The target was bacterial single-stranded DNA-binding protein.

Target sequence: MSDYNRVIMMGRLTAKPELRYTPSGDAVTTLRLATSRRYKTKSGEDREDTCFIDASVWRKQAETCSEYLVKGQKVLVEGSLVMRQWETSSKEKRTNYEIQALRVLFMEKPRNASSASSDEKVSGGELPPPSEDEEEIPF

Starting minibinder sequence: GEYEDMKAFERMHIRVLILRALQGPLAAYRYFMREYNATDSSWIKEMVMINKDVFAELRRDAQEEANQ

This is the structural model for those sequences.
């Protein structure tokens, strides 16, 4: 029934993500991503193109991202490309594209280690005992 | 070294994403567990721990699929 829309982007943060809350109390943060590609021109000069895009992250992941991540850290974001439209006070229509994050993976060790306080374990994820061929993950 | 471990971790997770999209979370989780148990890299295992919520979600979704 649904179409398919998925973006996978790996890049670095251009700013520390700040945690905020909607009026309904949902946690949200914005990851400001930069991805670059390097190439040589026909004359042999090194060039670099950079793509900037924002990713919206919600709820528990927003809290984790804002706690762990700082400017310059590398992440991988999986999500959907979404379009936002609005009118300015002067009635001009504006369009912007961003990623609505489904999952965020940290690709470097966090420079801020204070979040070792993941004290609340997710206890609802019990699995059957693993088969003898599988080693349990320690979380 | 560390650069090679970083690239291996990146490749592993991209494969997890593809398998999840094409075959579902159970197949992706089985692949993830095979790679996790096969690696000797302490760096990769630490990165899995740093990202434990992501992999725990995958495990939960795999369990749900298995129970269907």
């Amino acid at each position: 029934m649904s179409d398919y829309n998925r973006v996978i982007m790996m890049g670095r943060l251009t700013a520390k993500p700040e945690l905020r809350y909607t009026p309904s109390g949902d946690a949200v943060t914005t990851l400001r991503l930069a991805t670059s590609r390097r190439y040589k021109t026909k004359s042999g000069e090194d060039r670099e193109d950079t793509c900037f895009i924002d990713a919206s992250v919600w709820r528990k992941q927003a809290e984790t991202c804002s706690e762990y991540l700082v400017k310059g850290q590398k992440v991988l974001v999986e999500g959907s490309l979404v379009m936002r439209q609005w009118e300015t006070s002067s009635k001009e229509k504006r369009t912007n594209y961003e990623i609505q994050a489904l999952r965020v993976l940290f690709m470097e060790k966090p420079r801020n280690a204070s979040s070792a306080s993941s004290d609340e374990k997710v206890s609802g994820g019990e699995l059957p005992p693993p088969s003898e061929d599988e080693e349990e993950i320690p979380f | 070294g560390e650069y090679e471990d970083m690239k291996a971790f990146e490749r592993m997770h991209i494969r997890v994403l593809i398998l999840r999209a094409l075959q579902g979370p159970l197949a992706a989780y089985r692949y993830f567990m095979r790679e996790y148990n096969a690696t000797d890299s302490s760096w990769i295992k630490e990165m899995v721990m740093i990202n434990k919520d992501v992999f725990a979600e995958l495990r939960r979704d795999a369990q749900e699929e298995a129970n269907q």

All structures and binding effects described here were computed, and none has been checked by experiment.

The first candidate carried I50A in binder helix 3, where isoleucine had rested against target F106, K109 and P110. It scored below its parent, the starting design. Alanine only grazed F106, suggesting that a larger hydrophobic side chain was needed to fill this space.

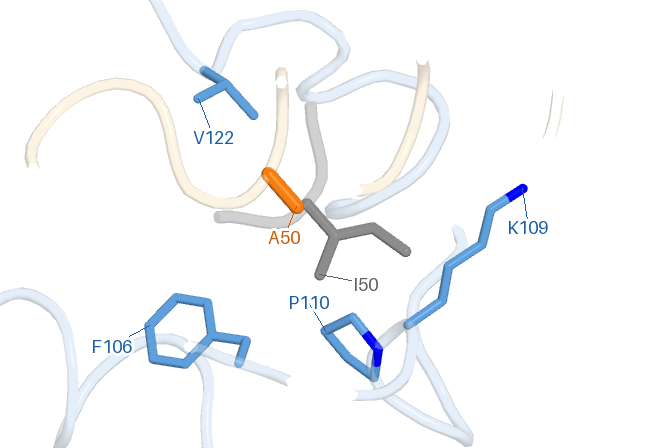
Binder I50A near target F106, K109 and P110, with the old side chain gray, the new one orange and target residues blue. Only one of the repeated predictions is pictured each time, with dashes for its possible hydrogen bonds; the text follows the consensus of the predictions, so the two can differ.

E46M and A56L were paired in helix 3. E46 had formed a salt bridge with target K109, and A56 had touched target F139. Predicted binding was essentially unchanged, and the parent stayed. Methionine still lay against K109, while leucine found no stable partner. The binder shifted, losing its helix 2 contacts with target I137 and the contact between its M49 and F139. Why these losses cost so little was unclear.

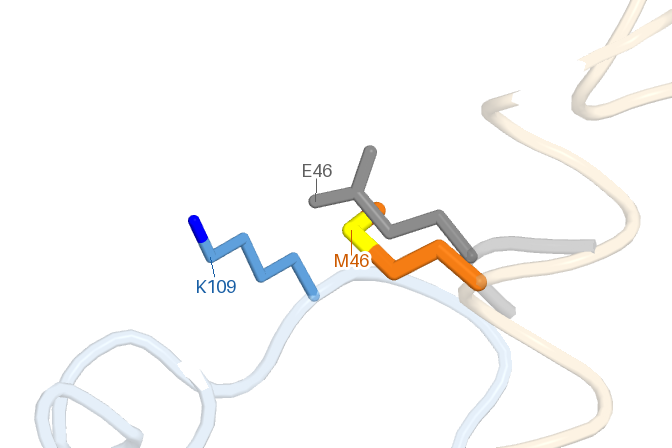
Binder E46M beside target K109.

In helix 1, E10I replaced a glutamate that contacted target M10 and M107 and paired with target K74. Predicted binding was reduced. Isoleucine kept both methionine contacts and reached target L76, and its helix made further contacts, although binder M47 lost target K109. The added packing apparently could not replace the salt bridge.

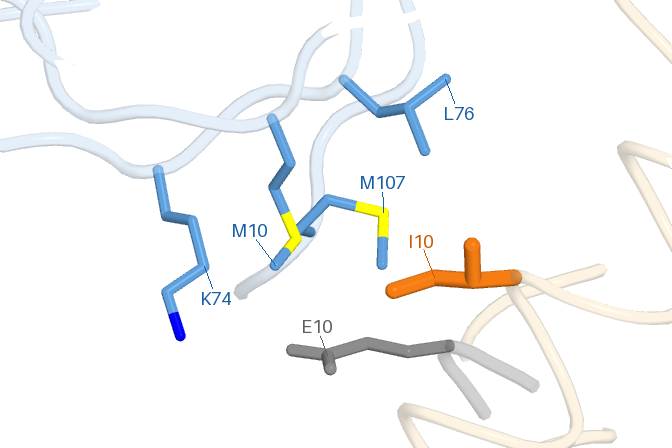
Binder E10I among target M10, K74, L76 and M107.

M47Q altered a helix 3 methionine lying along target M107, E108 and K109. The candidate scored far below the parent, and the binder could not be placed reliably. Glutamine is similar in length but polar, so the site probably depended on methionine's hydrophobic character.

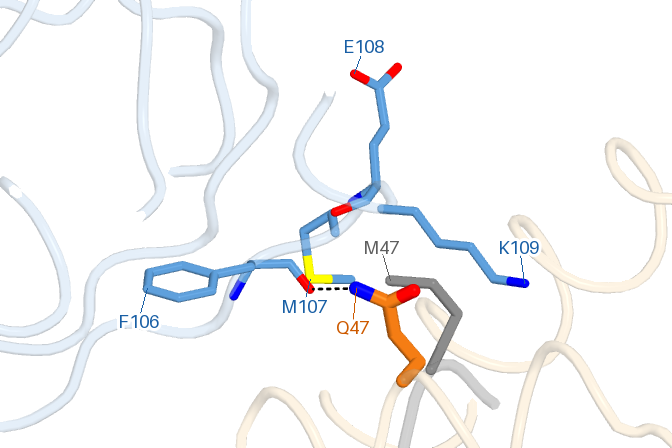
Binder M47Q with target F106, M107, E108 and K109.

L17M and R20M came together in helix 1, where L17 had touched target I8 and R20 had sat near the similarly charged target R103. The pair was expected to hurt binding. M17 extended its contacts to target L76 and E78, whereas M20 hardly reached R103. Removing a likely repulsion was evidently not enough, though neither mutation could be blamed alone.

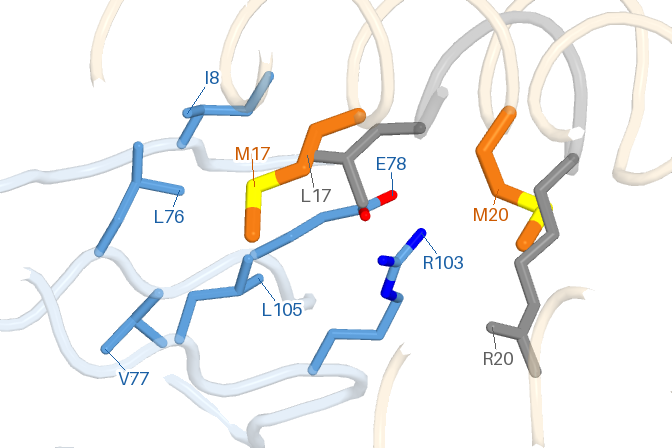
Binder L17M and R20M near target I8, L76, E78 and R103.

R20E by itself reversed the binder's charge next to target R103. It scored below the parent. Glutamate formed a salt bridge with R103 but also approached target E78. With both charges on this part of the target, the mutation may have traded one repulsion for another.

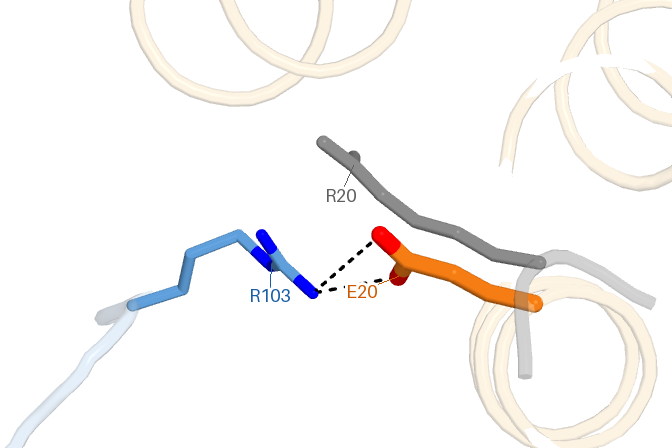
Binder R20E beside target R103.

The next candidate combined M49L and R59K in helix 3. M49 had contacted target P138 and F139, while R59 had touched target L127 and hydrogen-bonded to the F139 backbone. It scored about level with the parent and was not kept. Leucine only brushed methionine's partners, but lysine preserved the hydrogen bond, met target I137 and formed a salt bridge with target E136. Gains and losses on the target's acidic tail may have cancelled.

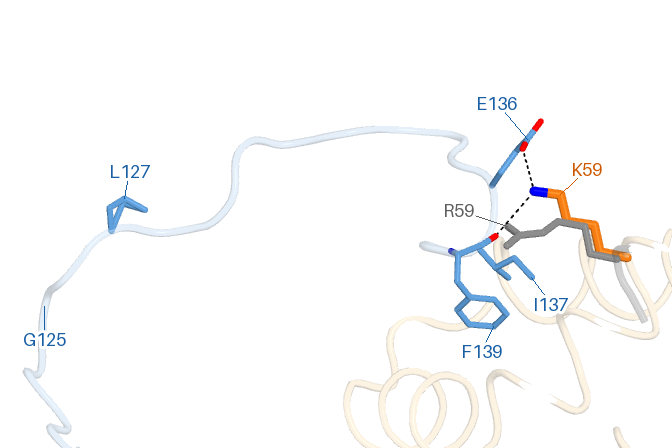
Binder R59K with target L127, E136, I137 and F139.

Also in helix 3, V54W replaced a valine seated against target L105, and R60L replaced an arginine with no lasting target contact. Predicted binding fell sharply, and no dependable bound arrangement emerged. Tryptophan was plausibly too large for the valine's space, although its effect was not separated from that of R60L.

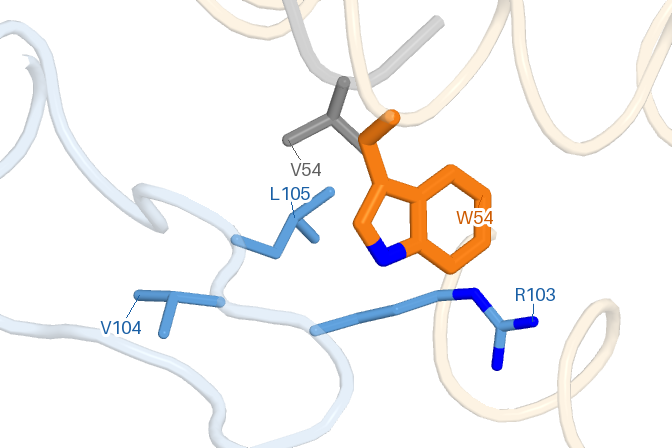
Binder V54W near target R103, V104 and L105.

L17V and A21S changed successive turns of helix 1, where leucine had met target I8 and alanine had just reached target Y4. Predicted binding improved, and this candidate became the parent. Valine retained I8 and added target E78, while serine hydrogen-bonded to Y4. The new hydroxyl, the more compact side chain at 17, or both could have accounted for the gain.

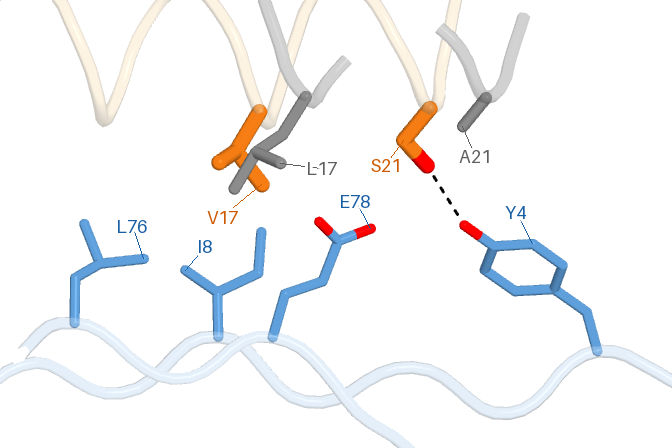
Binder L17V and A21S with target Y4, I8, L76 and E78.

On that parent, V17L restored leucine at the helix 1 position facing target I8 and E78, and M49A shortened the helix 3 methionine touching target F139. The candidate scored below the parent. Leucine kept valine's partners, but alanine had no consistent contact. The binder moved, and its M33, W43 and K52 lost target I137, K109 and F139, respectively. A looser hold on the tail was a likely cause, though V17L may have contributed.

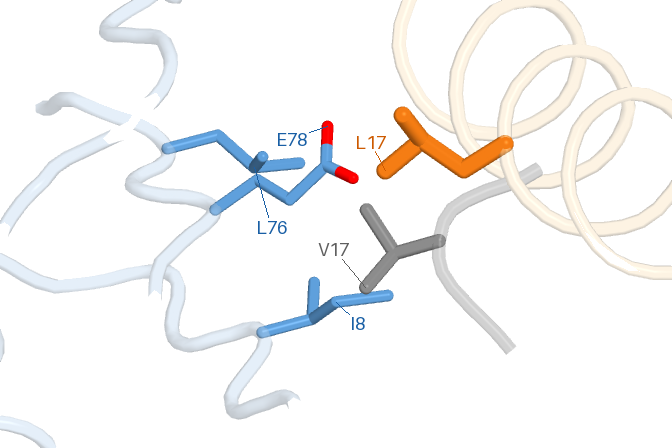
Binder V17L near target I8, L76 and E78.

R20Q and R59V removed arginines from helices 1 and 3. R20 had leaned on target R103, and R59 had contacted target E136 and F139, hydrogen-bonding to the latter's backbone. Together the mutations were expected to hurt. Glutamine scarcely met R103, and valine made no sustained contact. Binder R30 gained target E134, while binder M33 lost target I137. Valine's short, nonpolar side chain could not supply the hydrogen bond that lysine had preserved, which may explain part of the decline.

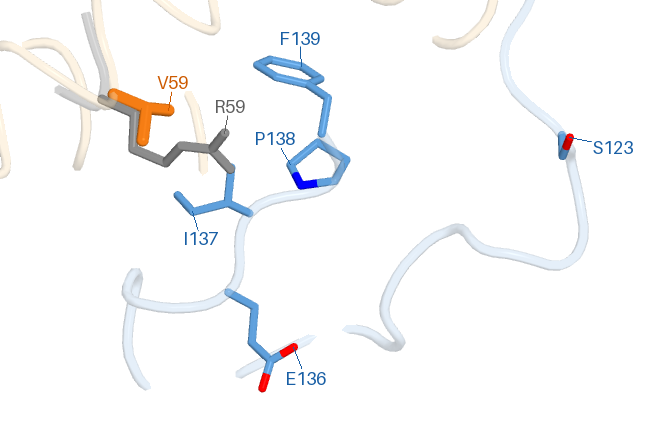
Binder R59V with target E136, I137, P138 and F139.

M49I alone changed the helix 3 methionine resting on target F139. Predicted binding was greatly reduced, with no trustworthy placement of the binder. Since leucine had been tolerated alongside R59K, shape may have mattered more than hydrophobicity: isoleucine branches close to the backbone and lacks methionine's flexible reach.

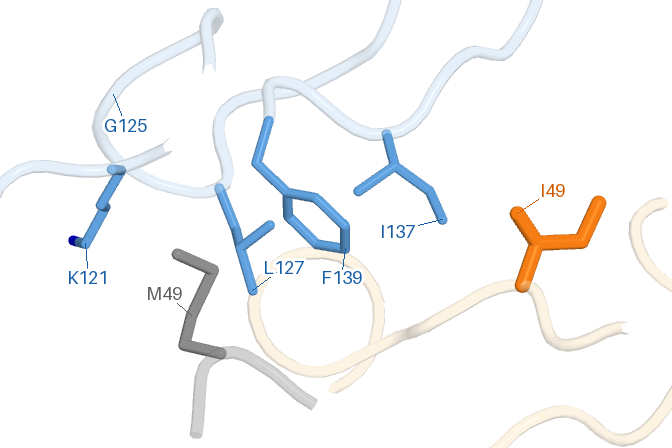
Binder M49I laid onto the parent's pose, near target L127, I137 and F139.

H13S replaced a helix 1 histidine that lay against target L105. The candidate scored far above the parent and took its place, carrying L17V and A21S along. Serine only skimmed target L76, L105 and M107, but neighboring binder I14 now settled onto target M10 and L76, while binder E10 lost M107. Removing the ring probably let the helix fit this hydrophobic strand surface better.

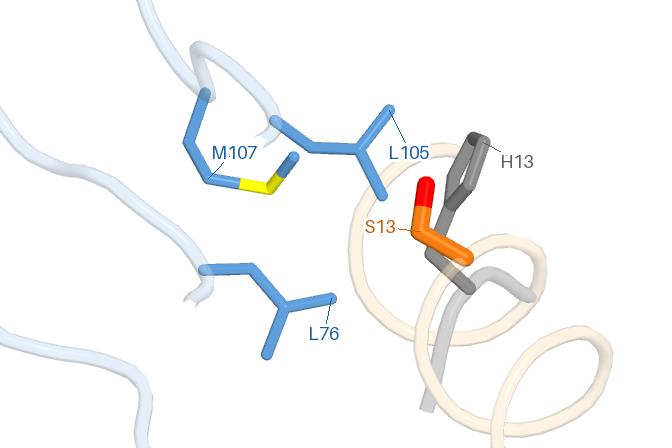
Binder H13S among target L76, L105 and M107.

In helix 2, M33R replaced a methionine contacting target E135 and I137. Predicted binding was about the same, so the parent was retained. Arginine instead hydrogen-bonded to the backbone of target F139, and binder R59 gained packing against that residue. One way of holding the tail seemed to substitute for another.

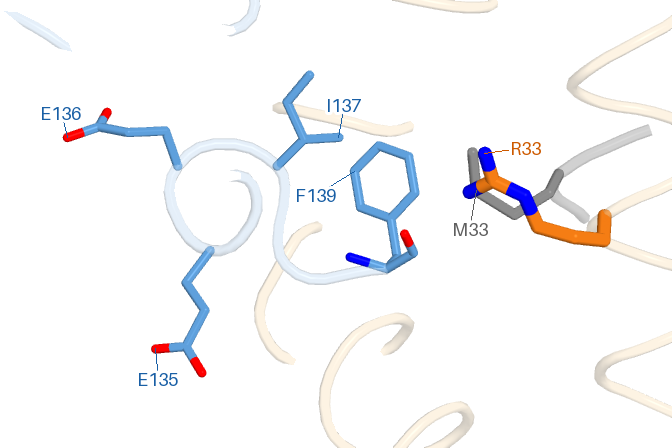
Binder M33R with target E135, I137 and F139.

R20H exchanged the helix 1 arginine lying against target R103 for histidine. It scored roughly even with the parent and was not carried forward. Histidine hydrogen-bonded to R103, but binder E57 lost its salt bridge to the same residue, possibly offsetting any benefit.

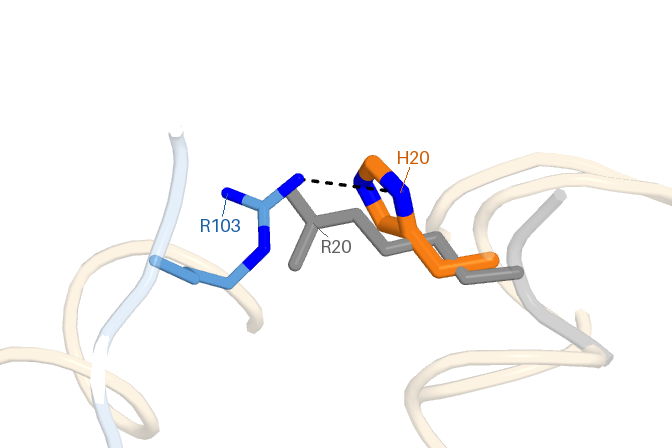
Binder R20H beside target R103.

S13F and I14L altered adjacent helix 1 residues. Serine had lightly touched target L76, L105 and M107, and isoleucine had rested on target M10 and L76. The combination was expected to hurt badly. Phenylalanine pressed against L76 and L105, and leucine kept only L76. The binder shifted, its E10 regaining M107 and its F55 losing L105. Renewed crowding at 13 would fit the H13S result, but I14L could have shared responsibility.

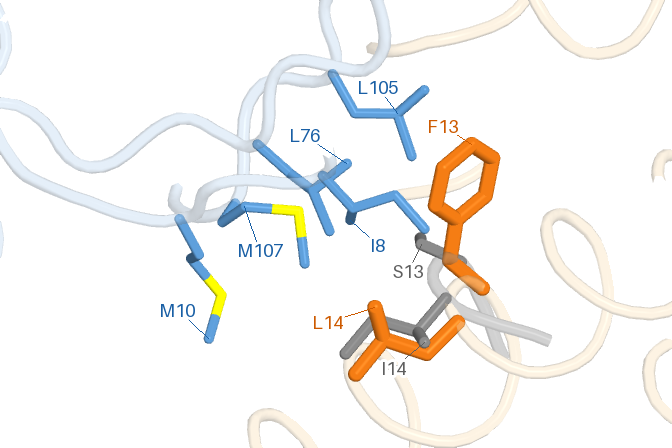
Binder S13F and I14L near target M10, L76, L105 and M107.

The best design overall carried H13S, L17V and A21S. It scored far above the starting design and had a confidently predicted interface.

Final sequence: GEYEDMKAFERMSIRVVILRSLQGPLAAYRYFMREYNATDSSWIKEMVMINKDVFAELRRDAQEEANQ

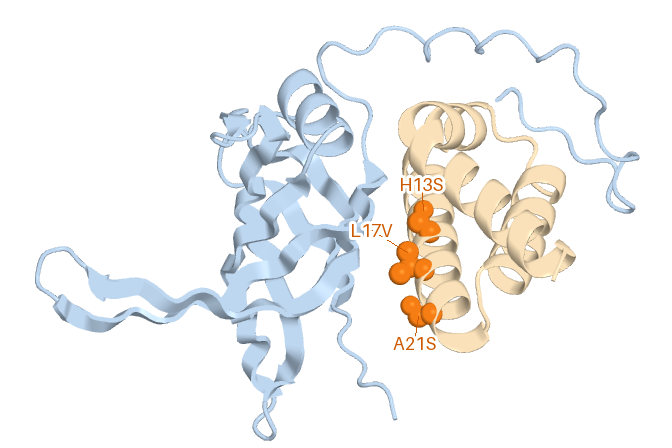
The final complex, with the target pale blue, the binder pale orange and side chains that differ from the start shown as orange spheres.

The predictions favored a binder that covered the target's hydrophobic strands while holding its tail. On helix 1, they preferred a small residue at 13, with I14 against target M10 and L76, and glutamate at 10 to pair with target K74. Compact V17 and hydrogen-bonding S21 were favored as a pair. On helix 3, they favored hydrophobic M47 and I50 along target F106 to P110, probably a modest side chain at 54, and flexible M49 against target F139. Binder N51 bonded to the backbone of target F106, and binder F55 bridged target L105 and F139, though neither was varied. A long hydrogen-bond donor, arginine or lysine, appeared to suit binder position 59.

The predictions argued against making binder position 47 polar, shrinking 50, placing isoleucine at 10 or 49, or putting an acid at 20 near target E78. Paired mutations also cast doubt on large aromatics at 13 and 54. Positions 33, 46 and 56 tolerated the changes tried. Extra contacts alone were a poor guide to predicted binding, which seemed to depend more on whether a side chain left its neighbors room to fit.